Editing a minibinder against Gloeobacter Gll1213

Target, the Gll1213 protein or possibly one domain of it: MSNAVGRSRPVSGNAAEPGAGSLQQAVAVDNYRAIKVLSIQFSLSRKQVKEIFGISERTQYRYERENPMLKPSVGDRLKRFRRILTQAVDLFEDEGEAERWLASSKVDLEGLAPLDLLGTDEGSKRVEQMLYRAEYGIFG

Starting design, a minibinder of 73 residues: GDAELEAARRRFQAAQAELARLANQGLSPEEREAMLREIERRERMFGKLANAYLRSEDPFERQSLLELMEAMG

In silico complex, binder last:
Amino acid sequence: MSNAVGRSRPVSGNAAEPGAGSLQQAVAVDNYRAIKVLSIQFSLSRKQVKEIFGISERTQYRYERENPMLKPSVGDRLKRFRRILTQAVDLFEDEGEAERWLASSKVDLEGLAPLDLLGTDEGSKRVEQMLYRAEYGIFG
Amino acid sequence: GDAELEAARRRFQAAQAELARLANQGLSPEEREAMLREIERRERMFGKLANAYLRSEDPFERQSLLELMEAMG
């Protein structure tokens, strides 16, 4: 029986040690930087960041300098994106595979990738539904 | 060439080495494997940050990316 998670071992519940910084700790507050991290993770263009998160390209340039707290509407889009990413990671049990799935074109989406739908509530709900059906199976 | 990137990379590599040492200390095989996956995940993300930094011509974006890389060290 696998059991010896050393209770004093900082590794098993905490990926960050005092001497080993964590990117998630660096972006724990909802500032523009949280969106920047996702844009790097998914190789999003400035146009895609505008469509998904609602930040114009000009505003993105300003935010690189200012790193402001996100407006509520942008923050809501960030929460939606994270929820979908978490759902995908839970389904695939692999962050890289989840990222690939979100970025790959799908026949069911007429050639669009799930990422391409995340700029609207309707598109996001469709992606969530795809993940839910894959997770819980569909009986014929 | 870029001294700031290389300093961030060295600190990141030291952090990864520390995590690898901790992975070899009394963890179950499953826990060790999970930690090694996290190390690989961090390596992949650092690489993406570094590549974006090298491609960017915006000094504010470059500074932001450098700070993100430093947070991983």

The site is mostly helical. Target L23, V37 and I40 form a nonpolar patch, bordered by the positive target residues R33, K36 and R46, the negative target residues E64, E95 and E99, and a target loop around A20. The binder meets it mainly with its second and third helices. All structures here are computed, and each outcome reflects how a predicted interface is rated, with nothing measured.

Each mutant is made from and compared with the template, the best design so far. Residues belong to the binder unless marked as the target's.

1. What happens when A15T, R44K and M72F are made together? Predicted binding is greatly reduced. M72, on helix 3, rests against target L23, while A15 grazes the target loop and R44 grazes target E95 and G96. None of the replacements keeps a steady contact, the binder shifts, and L19 leaves target A20. A rigid ring may fit poorly where methionine lay, but the three edits cannot be separated.

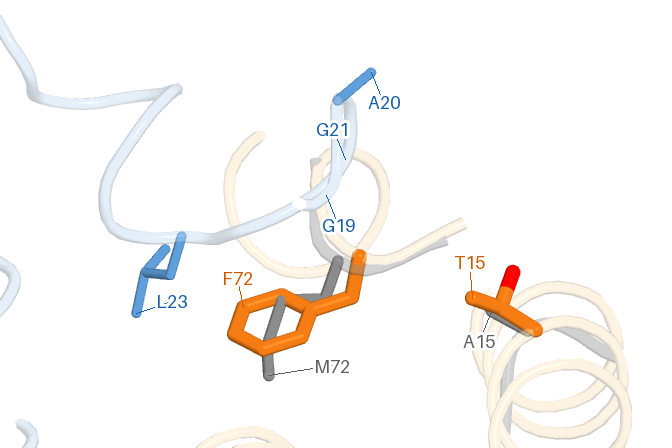
M72F and A15T near target G19, A20 and L23, with old side chains gray, new ones orange and target residues blue. In every panel, a dashed line is a polar contact in that particular model; the description keeps to bonds found in a majority of the models.

2. How does R42Y, on helix 2, fare? The mutant is predicted to bind worse. R42 donates a hydrogen bond to the backbone of target G21. Tyrosine instead leans on target A20, and L19 loses that same partner as the binder shifts. The ring may be awkward beside this loop.

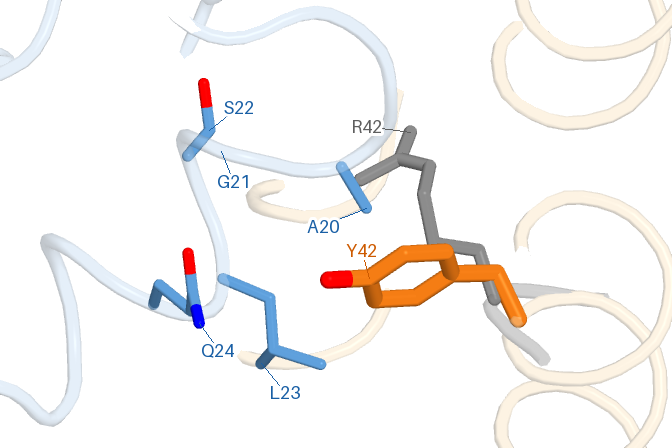
R42Y beside target A20, G21 and S22.

3. What does F60E do on helix 3? Predicted binding is essentially unchanged. F60 lies against target E64 and R65, whereas glutamate touches only target R65, in a shifted pose. The aromatic ring seems to contribute little that cannot be replaced.

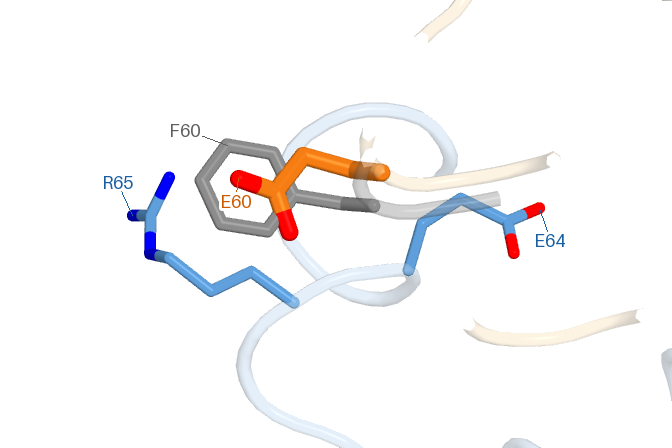
F60E with target E64 and R65.

4. What comes of combining L27G, R44L and D58S? Predicted binding falls sharply. The loop residue L27 has no steady target contact, nor does its replacement. The edits at R44 and D58 remove only faint contacts, the latter with target R46, Y61 and E64. These small losses do not explain so large a drop.

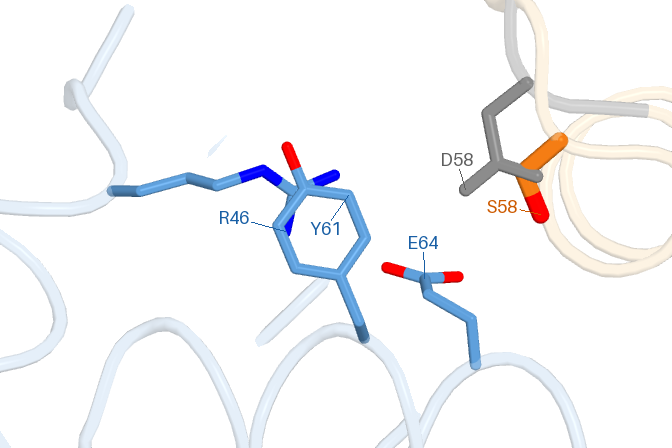
D58S near target R46, Y61 and E64.

5. What is the effect of E61V on helix 3? The mutant is predicted to bind far worse. E61 forms salt bridges with target K36 and R46, despite lying near the like charge of target E64. Valine cannot pair with either, and the binder adopts a different pose, with V61 against target R133. The salt bridges probably help fix the binder's position.

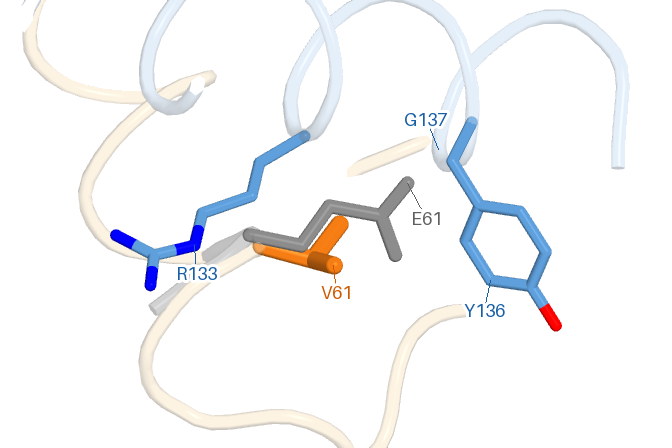
E61V near target R133, Y136 and G137, with the template overlaid on the mutant's pose.

6. How does the interface respond to L68W? Predicted binding is much reduced. L68, on helix 3, nestles among target L23, R33 and V37. With tryptophan, the binder cannot be placed reliably. The likely reason is that a space suited to leucine cannot hold a broad double ring.

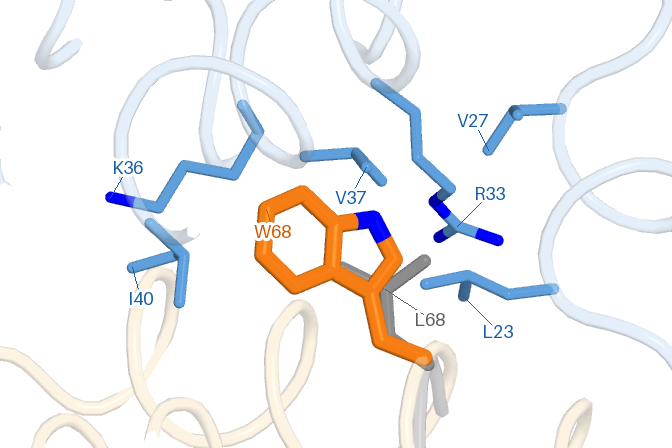
L68W in the template's pose, among target L23, R33, V37 and I40.

7. What about A52W, D58R and M72Y together? This mutant is predicted to bind much worse, and its placement is uncertain. In the template, A52 just reaches target I40, D58 lies near target R46, and M72 meets target L23. Crowding by either ring or repulsion between arginines could be responsible, and nothing singles out one cause.

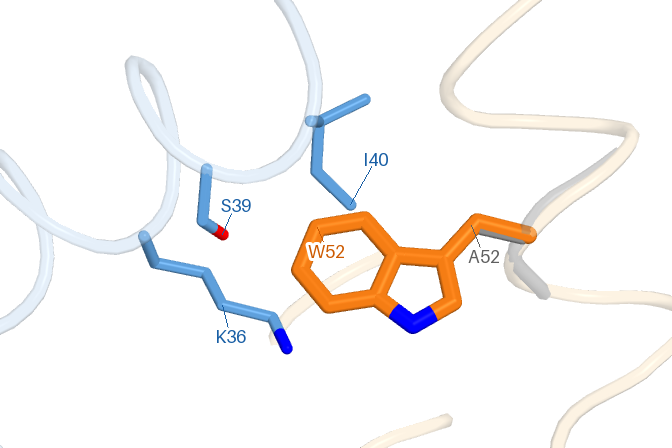
A52W in the template's pose, near target K36, S39 and I40.

8. Where do R42H, D58L and F60Q lead? Predicted binding is reduced. L58 now lies against target Y61, and Q60 hydrogen bonds to that tyrosine while trading target R65 for it as a neighbor. However, H42 loses the bond to target G21, the binder shifts, and L19 leaves target A20. The resemblance to R42Y suggests trouble with a ring at 42, though the other edits may contribute.

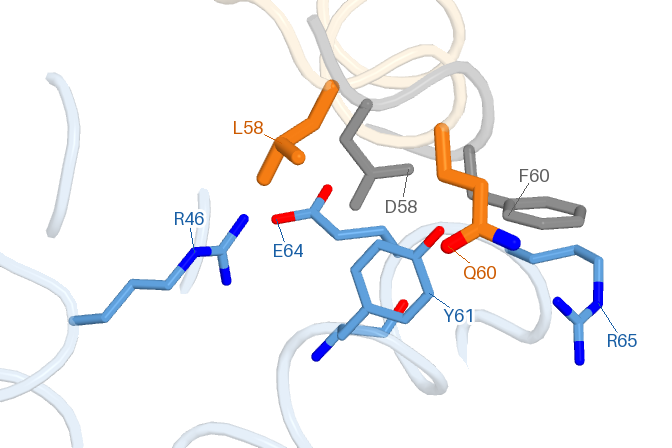
F60Q and D58L near target R46, Y61, E64 and R65.

9. What follows from the charge reversal E61R? Predicted binding drops steeply, and no dependable pose emerges. Arginine would put a positive charge where glutamate pairs with target K36 and R46. Together with E61V, this suggests that attraction to those residues outweighs any repulsion from target E64.

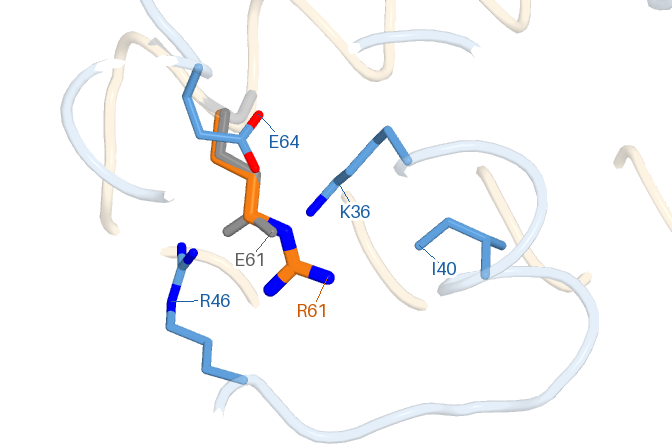
E61R in the template's pose, near target K36, R46 and E64.

10. What does R41M do on helix 2? Predicted binding is improved, and this mutant becomes the template. R41 both lies along target E95 and forms a salt bridge with it; methionine keeps only the side-by-side contact. Exposed salt bridges often yield little because water competes for both charges, which may make this one expendable. The contacts alone do not explain the gain.

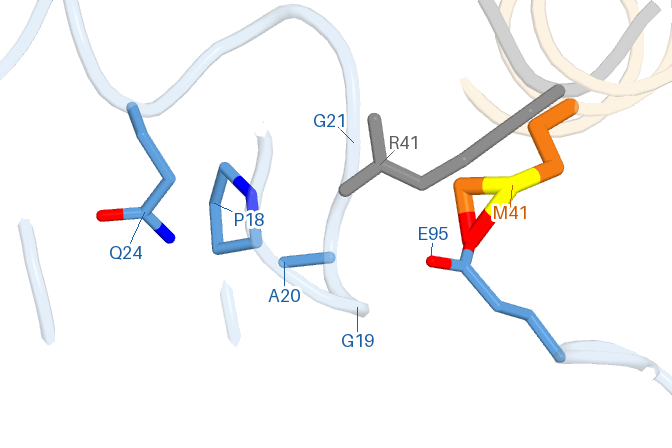
R41M near target E95 and the target loop from P18 to G21.

11. How does F60E fare with M41 in place? The mutant is predicted to bind worse. Like phenylalanine, the glutamate touches target E64 and R65, and elsewhere A15 settles against target A20. In mutant 3 the glutamate had no steady contact with target E64, so the meeting of two acids might account for the difference. An edit's effect can depend on its background.

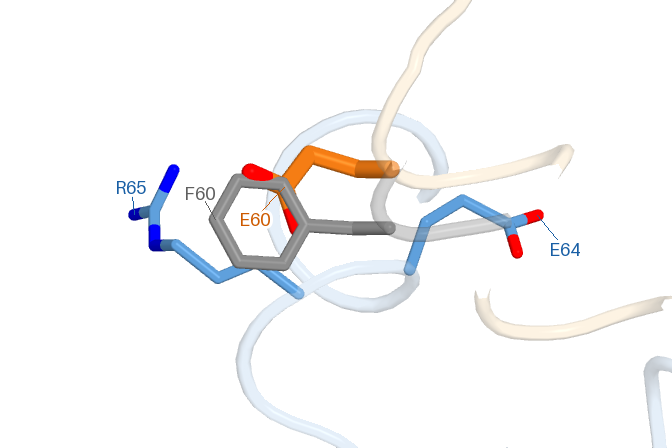
F60E beside target E64 and R65.

12. What is the result of M41Q, F60D and M72S together? Predicted binding stays about level, and the template is retained. Q41 still lies along target E95. D60 keeps both of the ring's neighbors and adds a salt bridge to target R65, while the short S72 only skims target S22 and L23. A gain may offset a loss, or each edit may matter little.

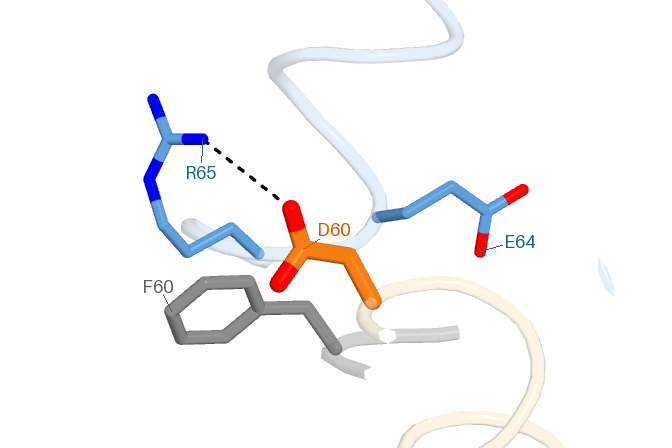
F60D with target E64 and R65.

13. What happens with M45H, on helix 2? The mutant is predicted to bind far worse, with no trustworthy placement. M45 spreads across target L23, V37, I40 and Q41 at the heart of the site. Histidine is more rigid and polar, and probably can neither follow this surface nor satisfy its ring nitrogens there.

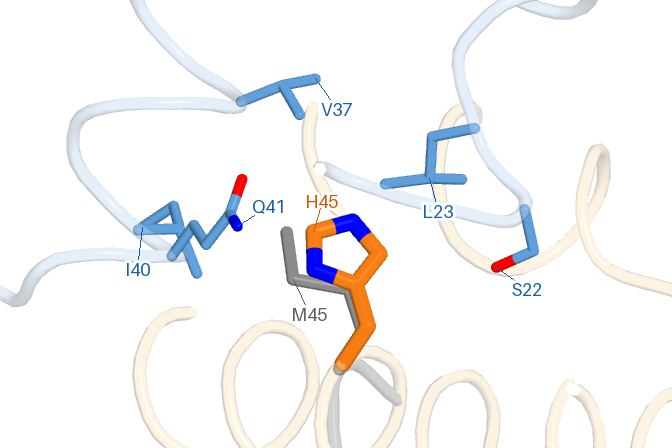
M45H in the template's pose, among target L23, V37, I40 and Q41.

14. What does S64M change on helix 3? The mutant is predicted to bind better and takes over as the template. Serine only brushes target R33, whereas methionine reaches target Y32, K36, E64 and N67. It plausibly fills unused space against the tyrosine ring and the carbon stems of the charged residues. D58 also comes close to the like charge of target E64, without cancelling the gain.

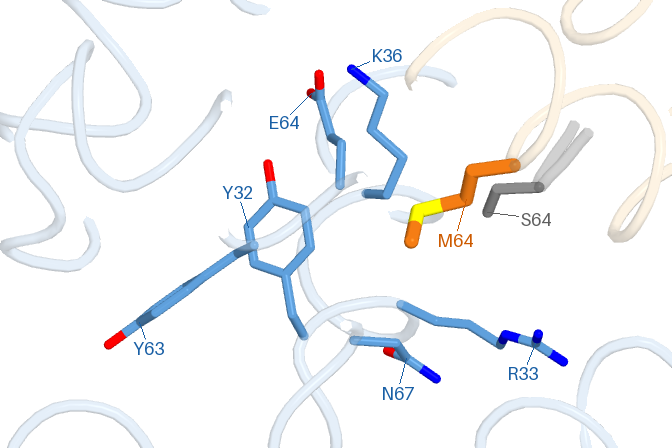
S64M among target Y32, R33, K36, E64 and N67.

15. How do L22I, S28G and F60G perform together? Predicted binding is improved, and all three edits are carried into the template. On helix 1, I22 gains a light touch on target P18. Loop position 28 has no steady target contact before or after, and G60 keeps only a trace of the contact with target E64 and R65. The ring is evidently dispensable here, but the contacts do not reveal which edit helps or why.

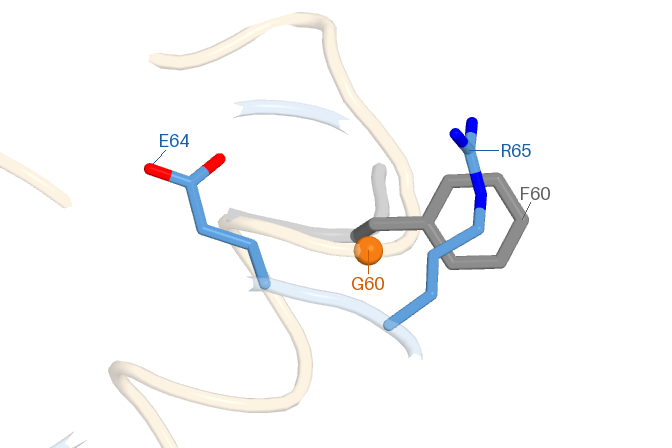
F60G next to target E64 and R65.

16. What is the effect of M64K? Predicted binding is severely reduced, and the binder has no well-defined position. In this template M64 lies among target Y32, R33, K36, E64 and N67. Lysine has similar reach, but its positive tip would probably be partly buried near target R33 and K36. Length alone does not appear to be enough.

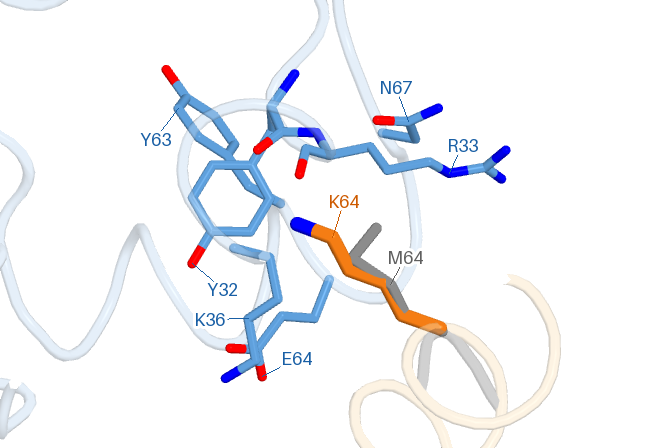
M64K in the template's pose, among target Y32, R33, K36 and E64.

17. How does R42S compare with the template? Predicted binding is much the same, so R42 stays. Serine gives up the hydrogen bond to target G21 and makes no steady contact in its place. That bond therefore seems optional, and the cost of R42Y more likely comes from accommodating a ring.

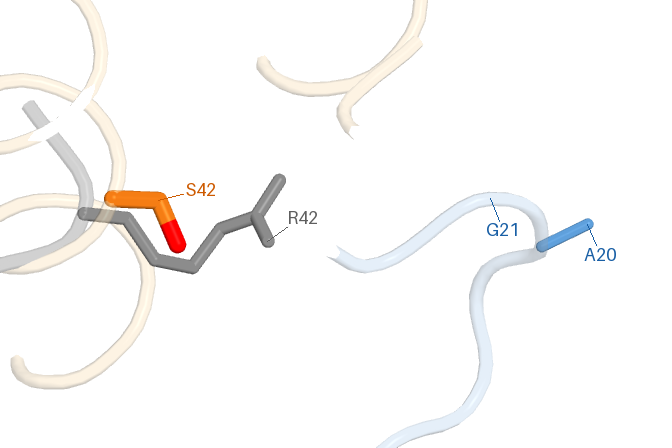
R42S near target A20 and G21.

18. What do E18M, L19V and L68I do together? Predicted binding is about unchanged, and the edits are not kept. On helix 1, position 18 has no steady target contact either way, and V19 loses a faint one with target A20. I68 holds target R33 and V37 but lets go of target L23, while the binder shifts and L65 meets target K36. In this combination, a side chain of leucine's size appears acceptable at 68.

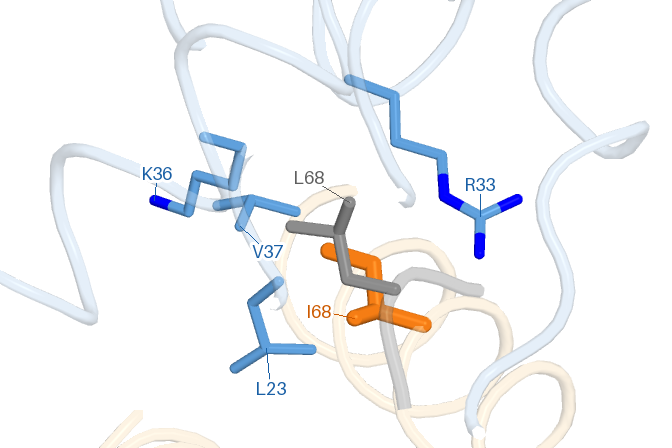
L68I among target L23, R33, K36 and V37.

The best design overall is mutant 15, which carries L22I, S28G, R41M, F60G and S64M. It is predicted to bind far better than the starting design, with a confidently modelled interface.

Its sequence: GDAELEAARRRFQAAQAELARIANQGLGPEEREAMLREIEMRERMFGKLANAYLRSEDPGERQMLLELMEAMG

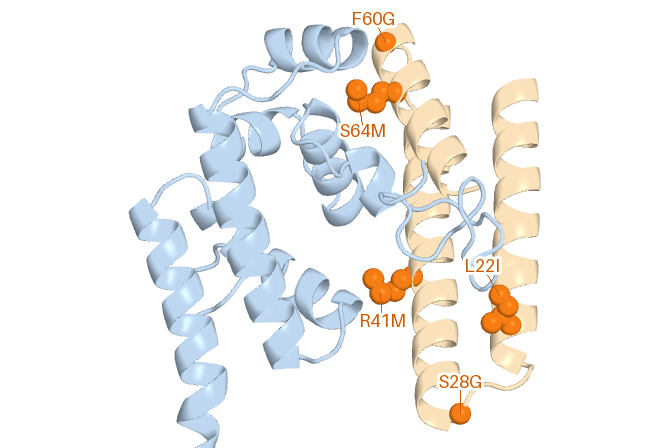
The whole final complex, with the target pale blue, the binder pale orange and side chains that differ from the start as orange spheres.

For this target, the predictions favor a nonpolar core of moderately sized side chains: methionine at 45 and leucine, or perhaps isoleucine, at 68, over target L23 and V37. L49 and L65 meet target I40 but are not tested by any edit. Beside the core, the predictions favor glutamate at 61 to pair with target K36 and R46, and a long, uncharged methionine at 64 to reach target Y32. Methionine is also preferred to arginine at 41, along target E95. The modelled rim includes salt bridges from R44 and K48 to target E99 and from E67 to target R33, whose individual worth is unknown.

Position 42 accepts a small side chain, as do 60 and 72 in the combinations tried. The predictions argue against histidine at 45, tryptophan at 68, loss of the acid at 61, a positive charge at 61 or 64, and tyrosine at 42. Glutamate at 60 offers no predicted gain, and rings at 52 and 72 remain suspect, though they appear only alongside other edits.